Side-chain substitutions in a nanobody against a Paenibacillus receiver domain

A surface that mixes exposed aromatic rings with acidic loops poses a chemical problem: a binder must cover the nonpolar groups without leaving the neighboring polar ones stripped of water and unpaired. The site considered here, on a cyclic-phosphate processing receiver domain-containing protein from Paenibacillus, was such a surface. All structures and binding effects described here were predicted by computation, and none was measured experimentally.

Target sequence: MIHVYLDDFRHCPEGFVLAKNAEECKLLIDLEDIDILSLDFDLGWNEPTGYEVVQHLIQTARFPRCIYLHTSSMYGRQQMYDALRQVLPATYELYARPMNRDELEKLAKRKKAKEEHYE

Starting nanobody sequence: QVQLVESGGGLVQPGGSLRLSCAASRSIAGANEVGWYRQAPGKERESVASHASSGTLLYADSVKGRFTISRDNAKNTVYLQMNSLKPEDTAVYYCTTFVPTTAWRSWGQGTQVTVSS

Here is the predicted structure of the unmutated complex.
């Protein structure tokens, strides 16, 4: 499983695969098993918004177990949340906020512990 | 698809006011959101004000109480009244619309606002 971070500007957190636009993110959704997906809304000037990724998730039903909406777009965050909330299974997590420091640290520690186990 | 043209930018002293206008080439009544973004050099674009089709108004904390978004559907025009301007408000201001069915924003070319003491 991988974790995916959709953003055209911000630093990609440790333990995440960066998708710089909606097309790259949709390809990862199609080809990989994603545990955590963290979405921005506003991407490049000549790019679709992160809402295109939301539409893709709905159309394919390939839902990550945990979705964060880390965008600073007030309107975009609400639109993505409302669309996903209507279709996500009850056991799936949806947060209208970025991951906080504690959540990111736990993810980094789990990856480090996993690497030490195999080495 | 829709063309957006901003006007009303310029140089203003701190504490001054400007009114930005955004003329749309087609009706904006069907847009789920119209809004204003700004981008200062070397910074990420940020949402400043948003006017949803529901009537909900949203403002960035940094401009709340100083800026007012409005729209005139008869004129296909969106406005941003900017009062009590600060040097930190210096940026290129962009008008935008969003339609969920395409998942795209339409953007204007931008108008420069400079607040200089």
């Amino acid at each position: 499983m991988i974790h995916v971070y959709l953003d055209d500007f911000r630093h990609c957190p440790e333990g995440f695969v960066l998708a710089k636009n909606a097309e790259e993110c949709k390809l990862l959704i199609d080809l990989e098993d994603i545990d955590i997906l963290s979405l921005d809304f506003d991407l490049g000037w000549n790019e679709p918004t992160g809402y295109e990724v939301v539409q893709h998730l709905i159309q394919t039903a390939r839902f990550p177990r945990c979705i964060y909406l880390h965008t600073s777009s007030m309107y975009g965050r609400q639109q993505m949340y409302d669309a996903l909330r209507q279709v996500l299974p009850a056991t799936y997590e949806l947060y209208a906020r970025p991951m906080n420091r504690d959540e990111l640290e736990k993810l980094a520690k789990r990856k480090k512990a996993k690497e030490e186990h195999y080495e | 698809q829709v063309q957006l043209v901003e006007s009303g930018g310029g140089l203003v002293q701190p504490g001054g006011s400007l009114r930005l206008s955004c003329a749309a080439s087609r009706s904006i009544a069907g847009a789920n959101e119209v809004g204003w973004y700004r981008q200062a050099p070397g910074k990420e674009r940020e949402s400043v004000a948003s006017h949803a089709s529901s009537g909900t108004l949203l403002y960035a904390d940094s401009v709340k109480g100083r800026f007012t978004i409005s729209r005139d559907n008869a004129k296909n025009t969106v406005y941003l009244q900017m009062n009590s301007l600060k040097p930190e408000d210096t940026a290129v201001y962009y008008c935008t619309t969003f339609v969920p069915t395409t998942a795209w924003r339409s953007w204007g070319q931008g108008t420069q606002v400079t607040v200089s003491s």

Residues are numbered sequentially along each chain, without an antibody numbering scheme. In the starting model, the nanobody's CDR1 and CDR2 met the target's helical M74 and Y75. CDR3 reached the helix carrying Y51 and the loop from F41 to T49, and the framework also touched that loop. Each variant made one substitution in the best design so far and was compared with it.

1. The first variant changed F to H at position 98, in CDR3, where the phenyl ring had rested among the target's F41, T49, Y51 and Y75. It came out far behind in the prediction, and no reliable binding arrangement emerged. The smaller, more polar imidazole was probably a poor match for these largely aromatic surroundings.

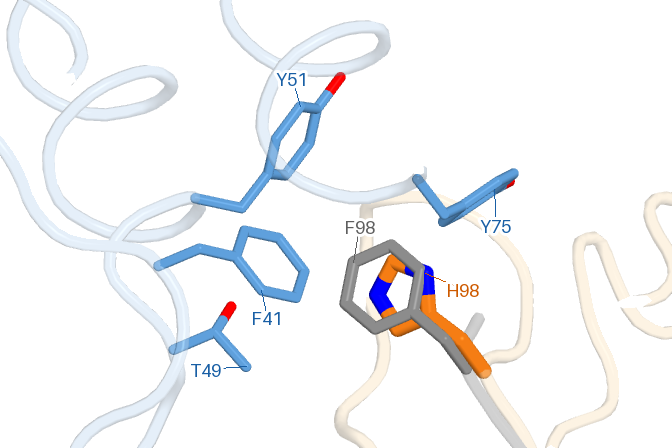
F to H at position 98, laid onto the earlier design's pose, with the old side chain in gray, the new one in orange and target F41, T49, Y51 and Y75 in blue. Each close-up shows one of several predicted models, with close polar atoms joined by dashes; only those that persist from model to model count as bonds in the text.

2. In CDR2, A to P at position 52 replaced an alanine lying against the target's Y75. The modelled interface improved, and proline was carried forward. It touched the same tyrosine, so the gain may have come from more nonpolar surface against the ring or from a stiffer backbone.

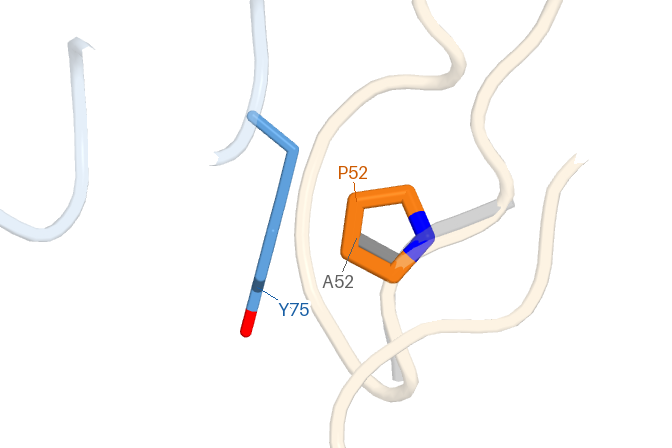
A to P at position 52, beside target Y75.

3. The substitution F to V at position 98 removed the ring that contacted the target's F41, T49, Y51 and Y75. This variant scored far below the best design so far and could not be placed on the target with confidence. Nonpolar character alone seemed insufficient, perhaps because valine lacks the reach and flat face of phenylalanine.

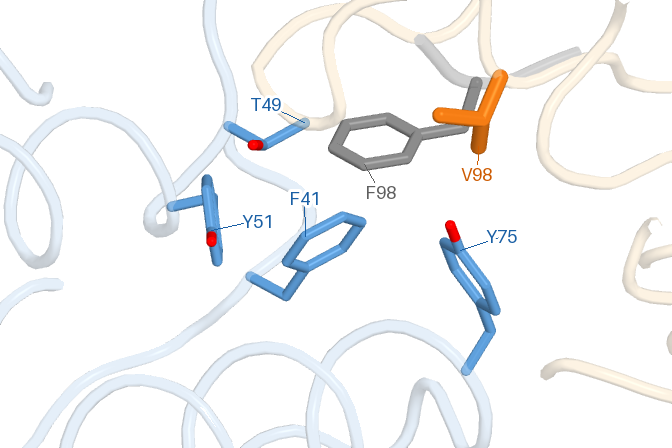
V in place of F at position 98, with target F41, T49, Y51 and Y75.

4. The CDR2 serine changed by S to R at position 50 had only grazed the target's Y75. The substitution was predicted to be very harmful and left the binding mode uncertain. There may have been too little room for a long, charged side chain, although no dependable model was available to show this.

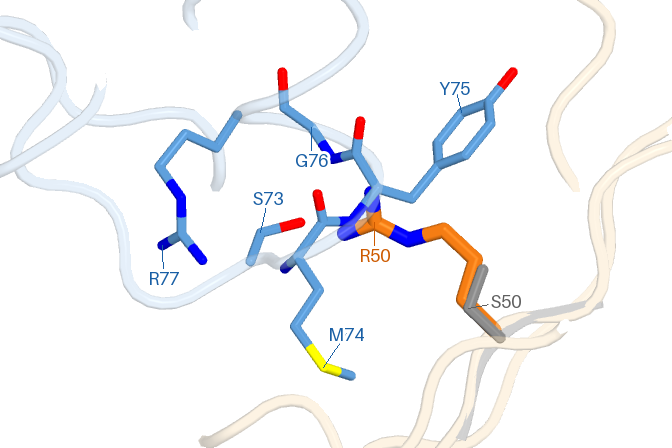
S to R at position 50, superimposed on the earlier design's pose near target S73, M74, Y75, G76 and R77.

5. A to V at position 103 altered a CDR3 residue that hydrogen-bonded through its backbone to the target's T49 and sat against Y51 and E52. The modelled interface deteriorated sharply. Valine kept these contacts, but the binder's R45 lost its hydrogen bond to the backbone of target L43. The branched side chain may have shifted the binder slightly, though the local contacts did not explain so large a penalty.

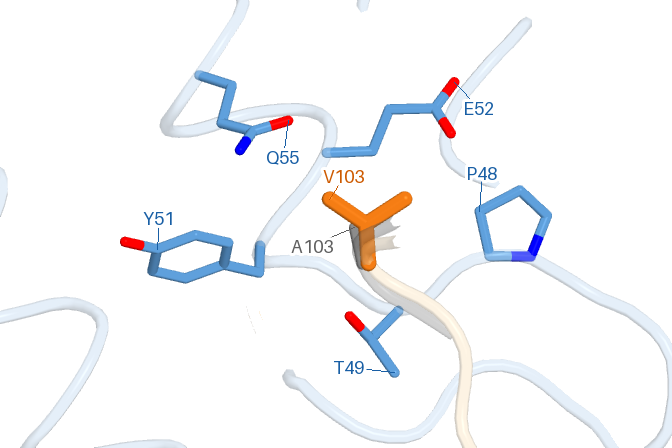
A to V at position 103, with target P48, T49, Y51, E52 and Q55.

6. F to Y at position 98 added a hydroxyl to the ring nestled among the target's F41, T49, Y51 and Y75. The variant fell far behind in the prediction. Tyrosine hydrogen-bonded to T49 and still touched F41 and Y75, but no longer Y51. The binder's R45 exchanged its contacts with target L43 and W45 for a backbone hydrogen bond to S72, while binder S47 met target M74 and binder L58 left target Y75. Accommodating the hydroxyl apparently displaced the binder, at a cost the new bonds did not repay.

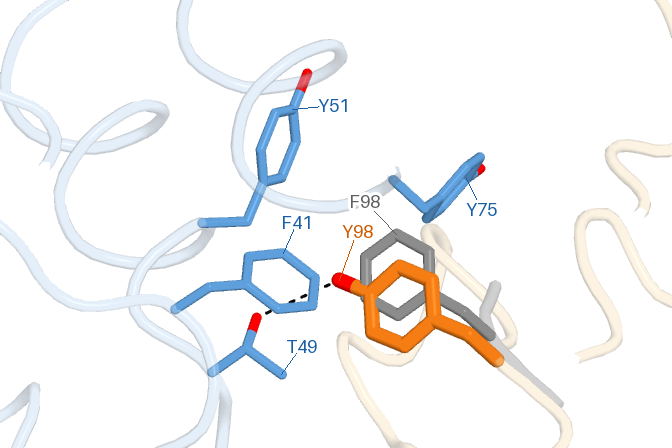
Y replacing F at position 98, among target F41, T49, Y51 and Y75.

7. With W to R at position 104, CDR3 gave up an indole that lay along the target's N46, E47 and P48. This scored above the best design so far and was retained. Arginine kept the contact with P48 and hydrogen-bonded to the backbone of N46. A long side chain ending in hydrogen-bond donors plausibly suited this polar, acidic loop better than a bulky ring did.

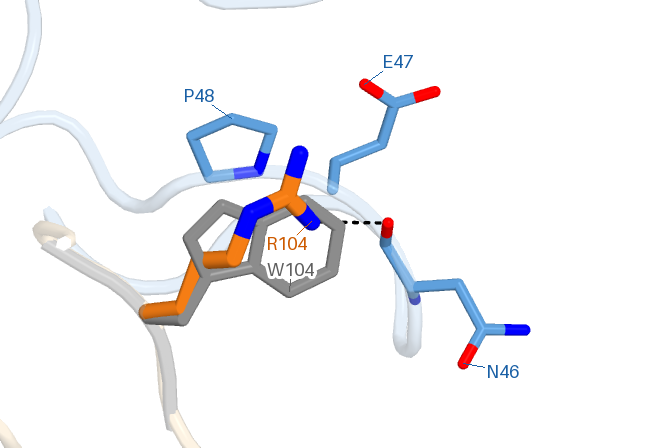
W to R at position 104, alongside target N46, E47 and P48.

8. L to R at position 58 replaced a CDR2 leucine that touched the target's M74 and Y75. The substitution was predicted to be harmful. Arginine still reached M74 but lost Y75, suggesting that leucine's compact, nonpolar side chain covered this pair more effectively.

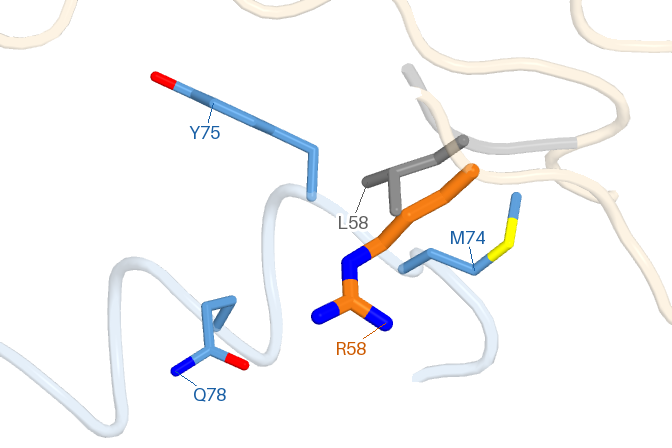
L to R at position 58, near target M74, Y75 and Q78.

9. In CDR1, E to I at position 33 exchanged a glutamate resting against the target's Y75. The variant came out far behind, and the prediction did not settle on a credible complex. Isoleucine's branching near the backbone or the loss of the carboxylate could have been responsible, but the contacts did not reveal the cause.

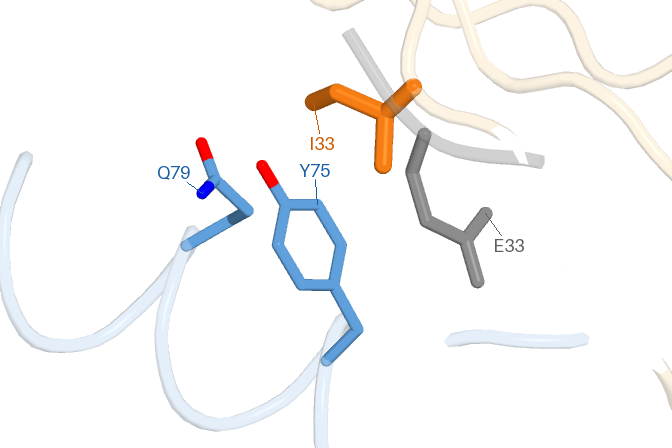
E to I at position 33, with target Y75 and Q79.

10. R to V at position 104 removed the arginine that bonded to the backbone of the target's N46 and touched P48. The modelled interface deteriorated greatly. Valine retained only the P48 contact. Since both tryptophan and arginine had reached N46, the position appeared to need a side chain long enough to extend along the loop.

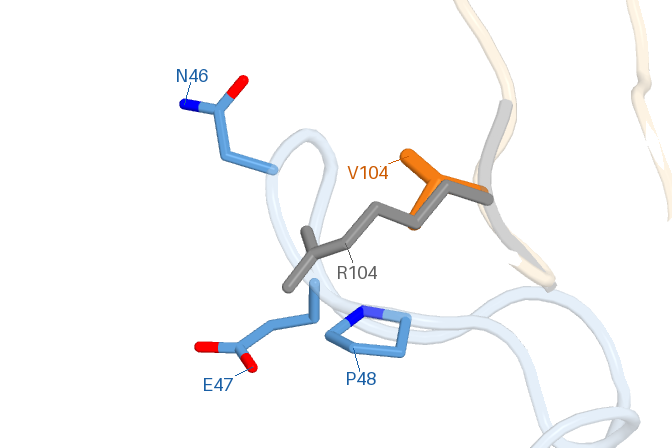
R to V at position 104, next to target N46, E47 and P48.

11. F to E at position 98 put a carboxylate where the ring had met the target's F41, T49, Y51 and Y75. It scored far below the best design so far. Glutamate touched and hydrogen-bonded to Y75 but lost the other partners. The binder's R45, L58 and P100 lost their links to target L43, Y75 and Q55, respectively, although binder E44 and R105 gained contacts with target R10 and F41. As with the earlier replacements here, the likely problem was losing phenylalanine's combination of shape and nonpolarity.

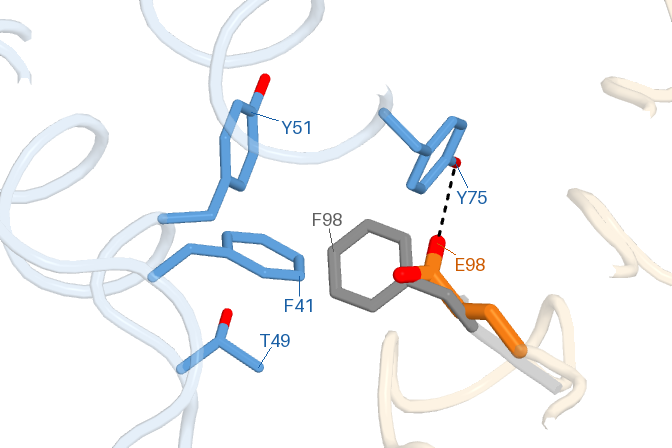
F to E at position 98, with target F41, T49, Y51 and Y75.

12. Y to N at position 59 concerned a CDR2 tyrosine in marginal contact with the target's M74. The substitution was predicted to be harmless but offered no gain, and it was not kept. Asparagine was equally peripheral, which probably explained the tolerance. The binder's E44 came near the like-charged target D40 without evident cost.

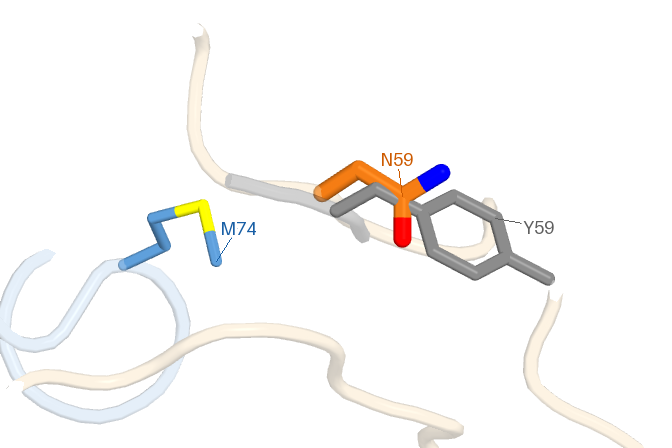
Y to N at position 59, near target M74.

13. N to H at position 32 changed a CDR1 residue whose backbone had hydrogen-bonded to the target's Y75 in the starting model, but which by now only brushed it. The variant came out level in the prediction, so asparagine stayed. Histidine made similarly faint contact, suggesting that this side chain contributed little.

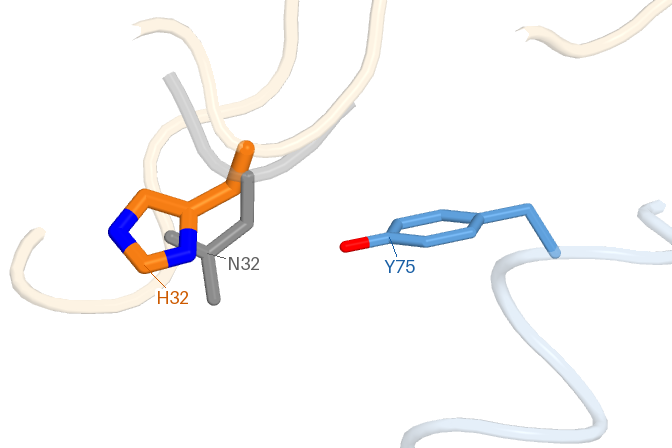
N to H at position 32, beside target Y75.

14. Y to M at position 59 offered a flexible, nonpolar side chain in place of the ring that skimmed the target's M74. The modelled interface was essentially as good as before, and tyrosine was retained. Methionine hardly engaged M74, so its hydrophobicity presumably went unused. Binder E44 again approached target D40.

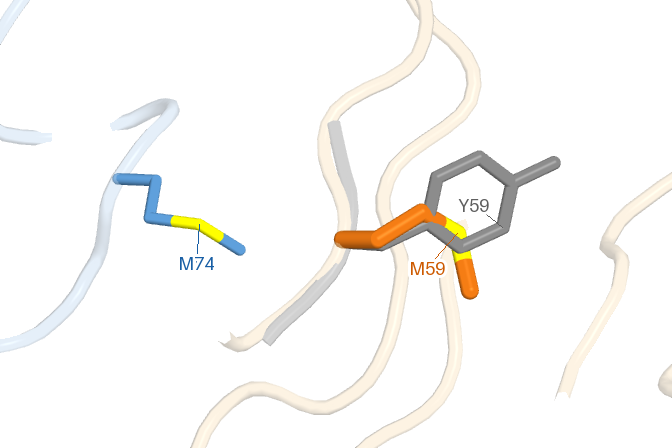
M replacing Y at position 59, with target M74.

15. In CDR3, P to M at position 100 replaced a proline that lay against the target's Y51 and hydrogen-bonded through its backbone to Q55. This was predicted to be helpful, and the variant became the best design so far. Methionine preserved both interactions and also reached target Q79. Its longer side chain probably covered helical surface that proline had left open.

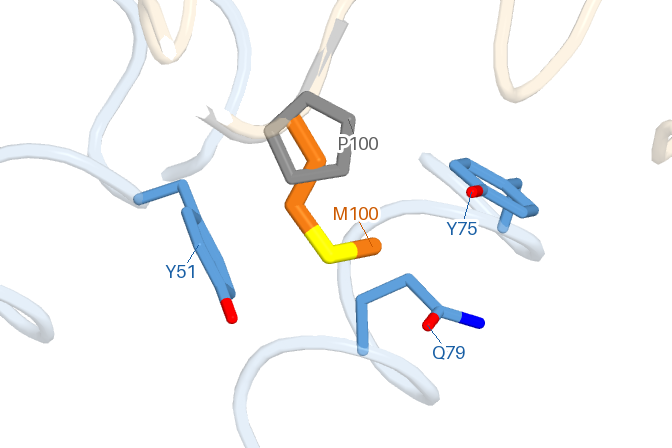
P to M at position 100, with target Y51, Y75 and Q79.

16. N to D at position 32 introduced a negative charge where asparagine had lightly touched the target's Y75. The variant scored about level with the best design so far and was set aside. Aspartate, like histidine, remained at the fringe, where charge seemed to matter little.

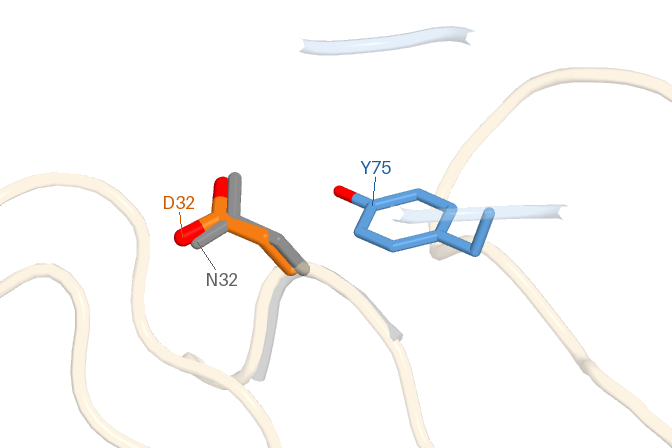
N to D at position 32, near target Y75.

17. Y to R at position 59 placed a positive charge where tyrosine had scarcely reached the target's M74. The predicted effect was neutral, and the substitution was not adopted. Arginine was just as loosely engaged, consistent with a position largely outside the interface.

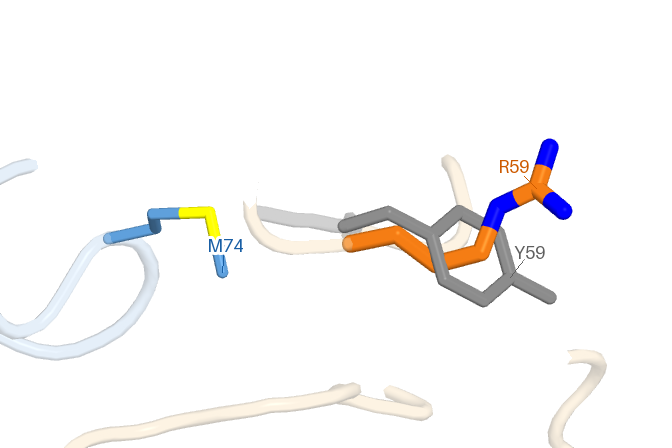
Y to R at position 59, beside target M74.

The best design overall combined A to P at position 52, W to R at position 104 and P to M at position 100. It scored far above the starting nanobody, and its interface was predicted with confidence.

Final sequence: QVQLVESGGGLVQPGGSLRLSCAASRSIAGANEVGWYRQAPGKERESVASHPSSGTLLYADSVKGRFTISRDNAKNTVYLQMNSLKPEDTAVYYCTTFVMTTARRSWGQGTQVTVSS

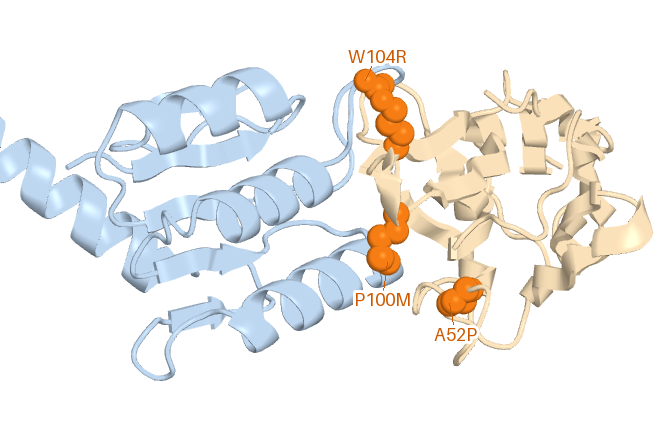
The final complex, with the target in pale blue, the binder in pale orange and the side chains that differ from the start as orange spheres.

For this target, the predictions favored phenylalanine at binder position 98, set among target F41, T49, Y51 and Y75. Around target M74 and Y75, they preferred compact nonpolar side chains, proline at binder position 52 and leucine at 58, together with the original E33 and S50. In CDR3, they favored a long nonpolar residue at 100 reaching target Y51 and Q79, a small one at 103 where the backbone bonded to target T49, and a long hydrogen-bond donor at 104 for the backbone of target N46.

The final model also retained contacts from positions that were never varied, so their importance remained untested. Binder Y37 hydrogen-bonded to target D42 and S73, and binder E44 and R105 formed salt bridges with target R10 and D42, respectively. Binder R45 bonded to the backbone of target L43 and joined Y94 and W107 against target W45.

Binder positions 32 and 59 accepted every residue tried without predicted benefit. The predictions argued against arginine at 50 or 58, against β-branched residues at 33, 103 or 104, and against every tested departure from phenylalanine at 98, even those that added a hydrogen bond.